# Mutating a nanobody against a Thermoprotei nucleotidyltransferase domain

The starting design is a nanobody that rests CDR2 against a target helix and runs CDR3 along a strand. Its target is a nucleotidyltransferase domain-containing protein from Thermoprotei. Every structure and outcome here is a model's prediction, and no binding has been measured.

Target: MARRVEGYGKAFEELTRELCASGLVEEAYLVGSRARGDWTTSSDFDLVVVIADDADPIDVATRVRLMRRESIPLDAVVLRRSELGDPVYAEMMRYAKRVC

Starting nanobody: DVQLVESGGGLVNPGGSLRLSCAASGRTFSTNTMGWFRQAPGKEREFVVAISKSGSTIDAVSLEGRFTISRDNAKNTVYLQINSLRPEDTAVYYCASGLLRFIGSHVQVGSDSYWGQGTLVTVSS

Here is the predicted structure of the unmutated complex.
Amino acid sequence: MARRVEGYGKAFEELTRELCASGLVEEAYLVGSRARGDWTTSSDFDLVVVIADDADPIDVATRVRLMRRESIPLDAVVLRRSELGDPVYAEMMRYAKRVC
Amino acid sequence: DVQLVESGGGLVNPGGSLRLSCAASGRTFSTNTMGWFRQAPGKEREFVVAISKSGSTIDAVSLEGRFTISRDNAKNTVYLQINSLRPEDTAVYYCASGLLRFIGSHVQVGSDSYWGQGTLVTVSS
């Protein structure tokens, strides 16, 4: 249990490294409690992936599914650049930590 | 602003096939991911399959490829072909349009999006 939880951070960093190097995404952000610093061991890694408006979000989601090496607790949202401006995401992005 | 109307449900025999339709209207059809979910009696709604504007698809692995989604952009319509029907496929099938999310190892479409009213598929025993 403890060993698996300790390893999740490394697995998340490896996934984001691959995603950021893939050419599929314009930006990616860690959000939620892990970005704010008030997370617990049960907290998800919350990821916002920003793609070009003309990109296909299913291609990105499929690639992320294939990139996963472990069952990290990941909650990801794929947004087109133009969708990121919707005020519904403003609070989520306030503490966002850019990972690429 | 988006309206989704499912049709094509009905009573079918085990081993049979059925094609569901989802007619969409409104300003988000041509830019959004479309998908199918289902809810069996007493169970939570579950993801079946989704398709993007360009035709890329993603499905729930547990359904063993028996469910095929397709899209006709000229008709603003998404289809679900269900083959080799089993009694456990009995459910209300919902069409949805929305942002693609994935949680853990599964994909979800439309948790914060538009839903149709559903169409009932019943597979007799």

Numbering is sequential along each chain, with no antibody scheme. Residues are the nanobody's unless marked as the target's.

In CDR2, S52, S54 and S56 hydrogen-bond to target D56. In CDR3, F102 and G104 pair backbones with target A76 and L74, while R101 forms a salt bridge with target D75. Each candidate is compared with the parent sequence, the best design up to that point.

## T31W/S56D/L100Y/I103V

Q: How does T31W/S56D/L100Y/I103V, spanning all three CDRs, fare?

A: It is disfavored by the calculation, with no reliable pose. S56 hydrogen-bonds to target D56 and D59 in the parent, so an aspartate there may be repelled, though any of the mutations could contribute.

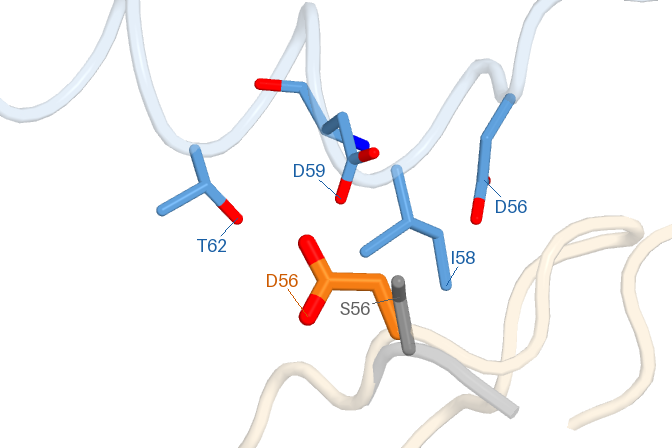
S56D overlaid on the parent's pose near target D56 and D59, with the old side chain gray, the new orange and target residues blue. The close-ups each come from a single predicted structure, whose polar contacts are dashed; the description keeps to bonds found in a majority of the models.

## A50V/T57Y/R101L/I103Q

Q: What follows from A50V/T57Y in CDR2 with R101L/I103Q in CDR3?

A: The calculation disfavors it and cannot place it confidently. Leucine cannot replace R101's salt bridge to target D75, which is one possible cause.

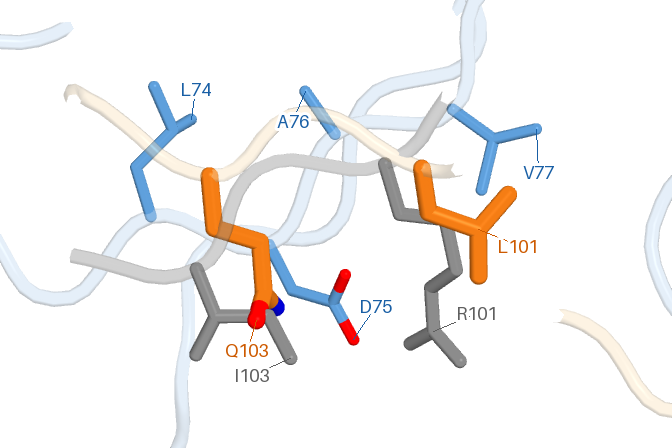
R101L/I103Q overlaid on the parent's pose beside target D75 and V77.

## K53R/S54H/I103L/G110L

Q: And K53R/S54H in CDR2 with I103L/G110L in CDR3?

A: This candidate is favored and becomes the parent sequence. Unlike K53, R53 holds a steady contact, hydrogen-bonding to the target D53 backbone, albeit near the like-charged target R80. H54 trades serine's bond to target D56 for one to the target D54 backbone and lies against target A55 and D56. L103 still meets target D75, and L110 grazes target V77. No single mutation can be credited.

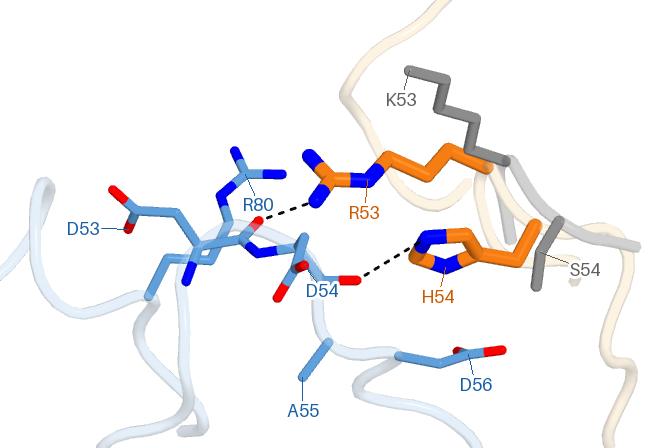
K53R/S54H with target D53, D54, D56 and R80.

## D59G/F102V

Q: What happens when D59G/F102V shrinks a side chain in both CDR2 and CDR3?

A: The pair is disfavored, and the pose shifts. G59 loses the salt bridge and backbone hydrogen bond to target R65. Whereas F102 sits among target V60, A61, V64 and A76, V102 moves toward target P57 and I58 and pairs with target V78. New hydrogen bonds to target D56 and D59 apparently do not compensate.

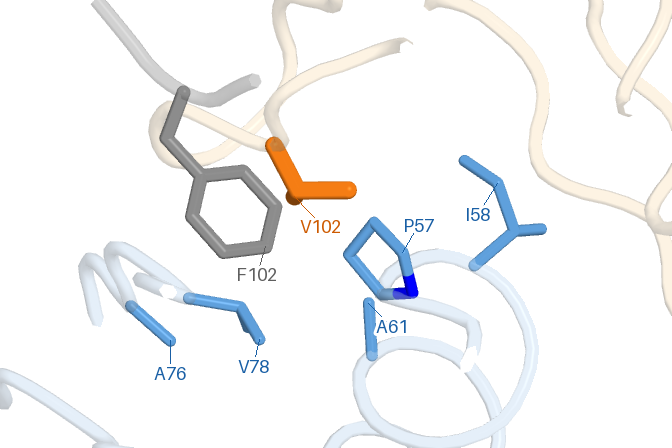
F102V near target A61, A76 and V78, with the parent overlaid on the new pose.

## S56W/D59W/L103Y/G104L

Q: How does S56W/D59W/L103Y/G104L, which enlarges each residue, compare?

A: It is strongly disfavored, and no dependable pose emerges. Tryptophan cannot keep D59's salt bridge, and leucine may crowd the spot where G104 pairs with target L74.

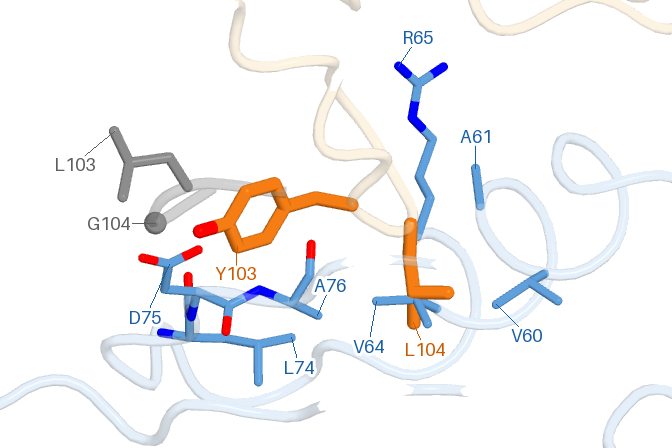
L103Y/G104L overlaid on the parent's pose near target V64, L74 and D75.

## T57I/R101L

Q: What does the hydrophobic pair T57I/R101L do?

A: The calculation disfavors it heavily, leaving its placement uncertain. T57 only brushes target I58, so losing R101's charge beside target D75 seems the likelier cause.

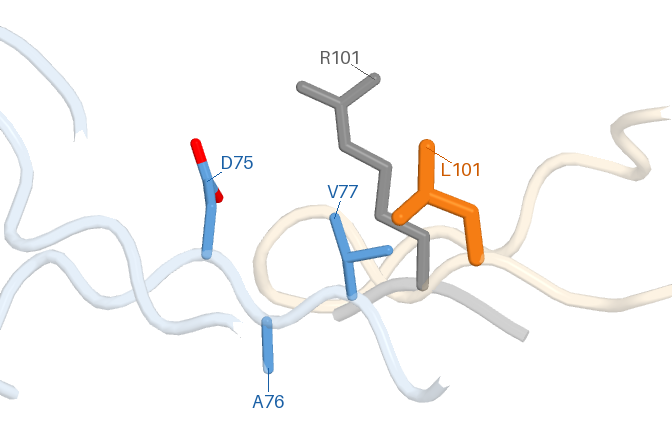
R101L beside target D75, A76 and V77.

## H54N/L100W/R101T/L103M

Q: What about H54N in CDR2 with L100W/R101T/L103M in CDR3?

A: It is strongly disfavored, without a trustworthy pose. Threonine removes the charge at 101, and tryptophan may be too large where L100 nestles against target P57, I58 and A61.

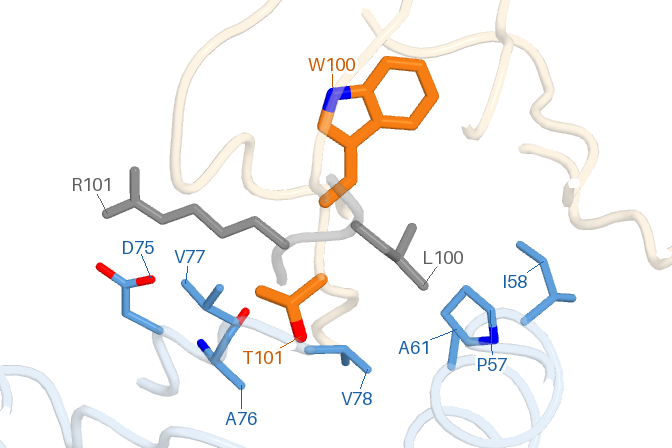
L100W/R101T overlaid on the parent's pose near target P57, I58 and D75.

## S56R/F102M

Q: How does S56R/F102M, an arginine in CDR2 and a methionine in CDR3, perform?

A: The calculation favors it, and both mutations carry forward. R56 replaces serine's hydrogen bond to target D56 with a salt bridge to target D59, plausibly suiting this acidic patch. M102 keeps the contacts with target A61, V64 and A76, though not V60. H54 loses its bond to the target D54 backbone. Either mutation could supply the gain.

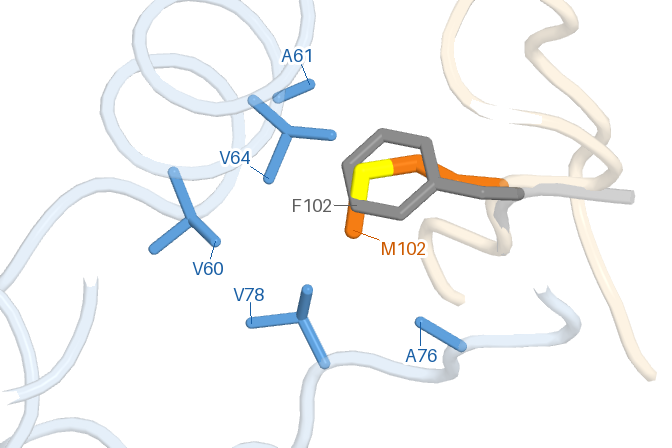
F102M among target V60, A61, V64 and A76.

## D59Y/L99F

Q: What comes of placing aromatics in CDR2 and CDR3 with D59Y/L99F?

A: This candidate is heavily disfavored and has no convincing pose. Tyrosine lacks D59's charge for target R65, and phenylalanine may fit against target L79 less well than L99.

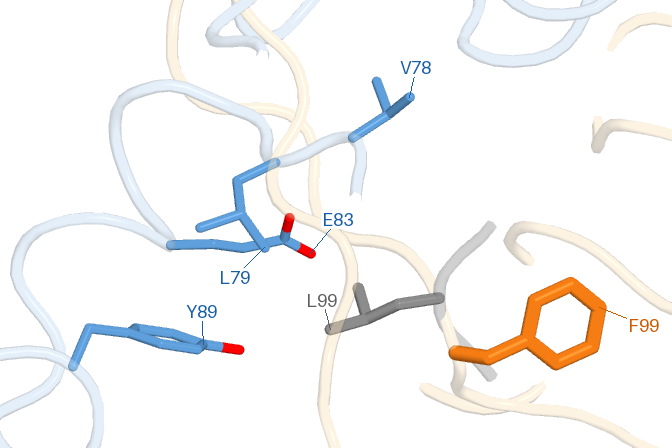
L99F overlaid on the parent's pose near target L79, E83 and Y89.

## L99S/R101K

Q: How does L99S/R101K, which keeps CDR3's charge, fare?

A: It is strongly disfavored. S99 exchanges hydrophobic contact with target L79 for a hydrogen bond to target E83. K101 lies against target V77 without bridging to target D75, suggesting that charge alone is insufficient. T31 also loses its backbone bond to target R80.

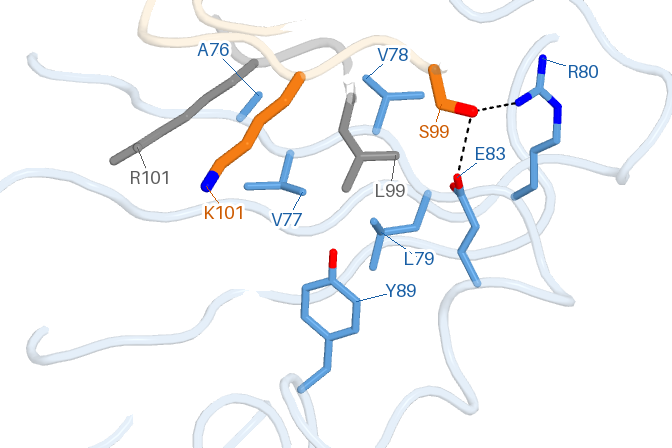
L99S/R101K with target V77, L79 and E83.

## L100Q/G104P

Q: What is the effect of L100Q/G104P within CDR3?

A: The calculation disfavors it by a wide margin, with no credible pose. In the parent, these positions pair backbones with target V78 and L74. Proline has no amide hydrogen to donate, and glutamine probably suits target P57 and I58 poorly.

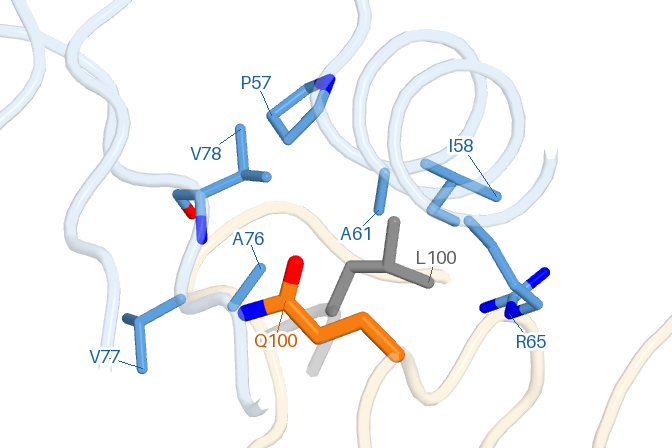
L100Q near target P57, I58 and V78.

## A50S/R53K/I58V/S105W

Q: Where does A50S/R53K/I58V in CDR2, with S105W in CDR3, stand?

A: It is strongly disfavored and cannot be placed reliably. Valine shortens I58, which touches target I58, A61 and R65, while tryptophan adds bulk where S105 meets target E70. Their effects cannot be separated from the rest.

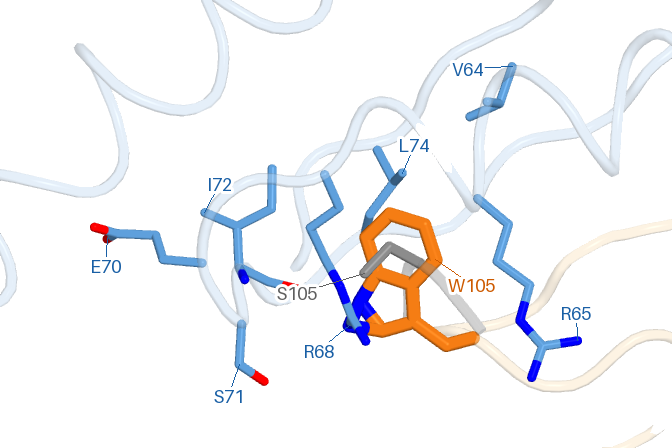
S105W near target R68, E70 and L74.

## I58V/M102F

Q: What if I58V/M102F trims CDR2 and restores CDR3's phenylalanine?

A: The pair is heavily disfavored, its pose unresolved. Earlier parents accommodate F102, so suspicion falls on V58 reaching the target helix less well, though it is never tested alone.

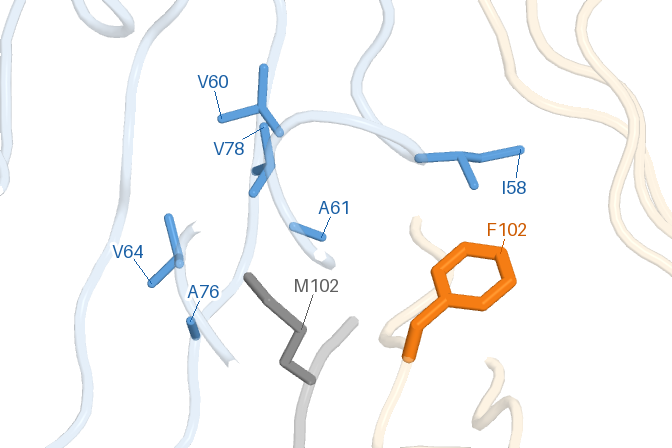
M102F among target V60, A61, V64 and A76.

## L99I/L100N

Q: What results from replacing CDR3's adjacent leucines through L99I/L100N?

A: The calculation strongly disfavors it and settles on no firm pose. Asparagine brings polarity to target P57 and I58, and isoleucine's branching may alter the fit against target L79.

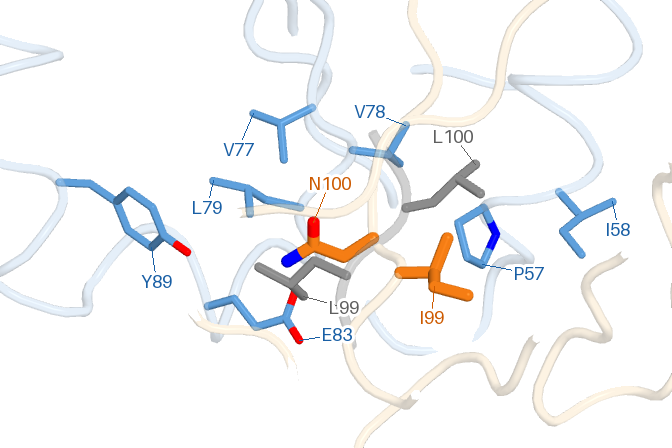
L99I/L100N overlaid on the parent's pose near target P57, I58 and L79.

## R101Y/D112S

Q: How does R101Y/D112S, removing opposite charges from CDR3, turn out?

A: It is disfavored by a large margin. Y101 rests on target V77, but the salt bridge to target D75 is gone, a probable cost. S112 loses D112's faint contact with target Y89, which L99 now touches.

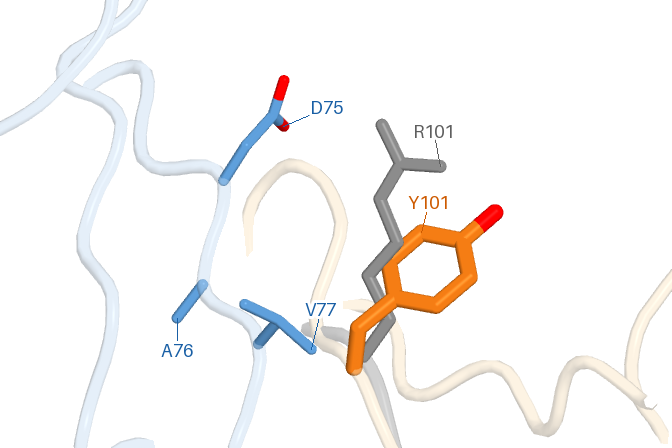
R101Y beside target D75, A76 and V77.

## R53W/S105G

Q: What does R53W/S105G, enlarging a CDR2 residue and shrinking one in CDR3, do?

A: It is favored by the calculation and becomes the parent sequence. W53 gives up the bond to the target D53 backbone and lies against target P57 and R80, perhaps relieving charge repulsion. G105 leaves target E70 and skims target V64, R65 and L74. H54 regains its bond to the target D54 backbone, and L100 reaches target A61. Neither mutation is isolated.

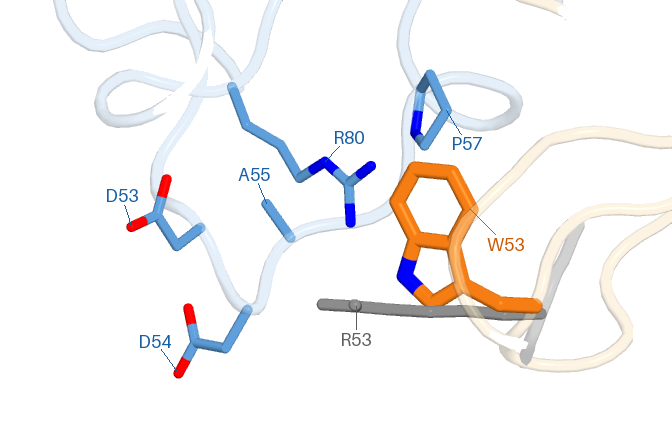
R53W with target D53, P57 and R80.

## A50L/D59N

Q: How does A50L/D59N, confined to CDR2, compare?

A: The calculation strongly disfavors it. Neither new residue contacts the target steadily. The salt bridge to target R65 disappears, along with the contacts that I58 and framework V61 make there, suggesting that D59 anchors this edge.

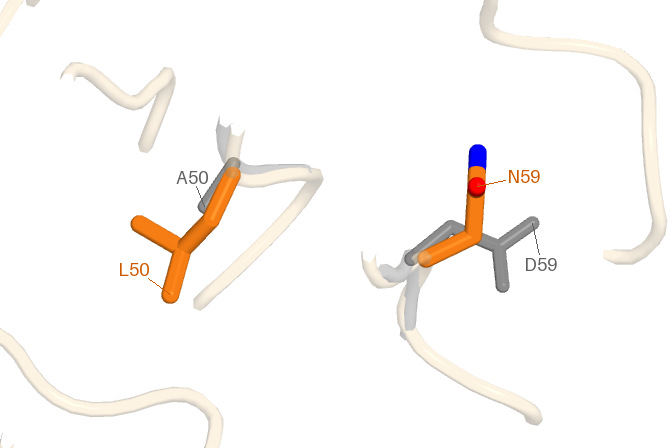
A50L/D59N with the parent overlaid on the new pose and no target residue close enough to draw.

## The resulting design

The best design carries K53W/S54H/S56R/F102M/I103L/S105G/G110L. The calculation favors it greatly over the start, with moderate confidence in its interface.

Final nanobody: DVQLVESGGGLVNPGGSLRLSCAASGRTFSTNTMGWFRQAPGKEREFVVAISWHGRTIDAVSLEGRFTISRDNAKNTVYLQINSLRPEDTAVYYCASGLLRMLGGHVQVLSDSYWGQGTLVTVSS

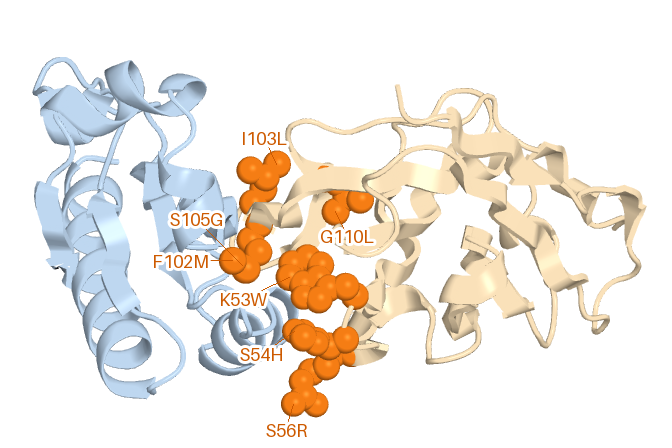
The final complex, with the target pale blue, the nanobody pale orange and side chains that differ from the start as orange spheres.

## What the predictions favor for this target

Mutations always come in groups here, so these preferences are inferences.

In CDR3, the predictions favor backbone pairing from L100, M102 and G104 to target V78, A76 and L74. Leucines at 99 and 100, with methionine or phenylalanine at 102, cover the hydrophobic surface, while R101 reaches target D75.

In CDR2, they favor R56 opposite target D59, D59 opposite target R65, and isoleucine at 58 against the helix. Tryptophan at 53 suits target P57 and R80, while S52 and H54 hydrogen-bond to the acidic loop.

The predictions argue against replacing R101 or D59, even conservatively, shortening I58, putting polar or aromatic residues at 99 or 100, or giving up G104.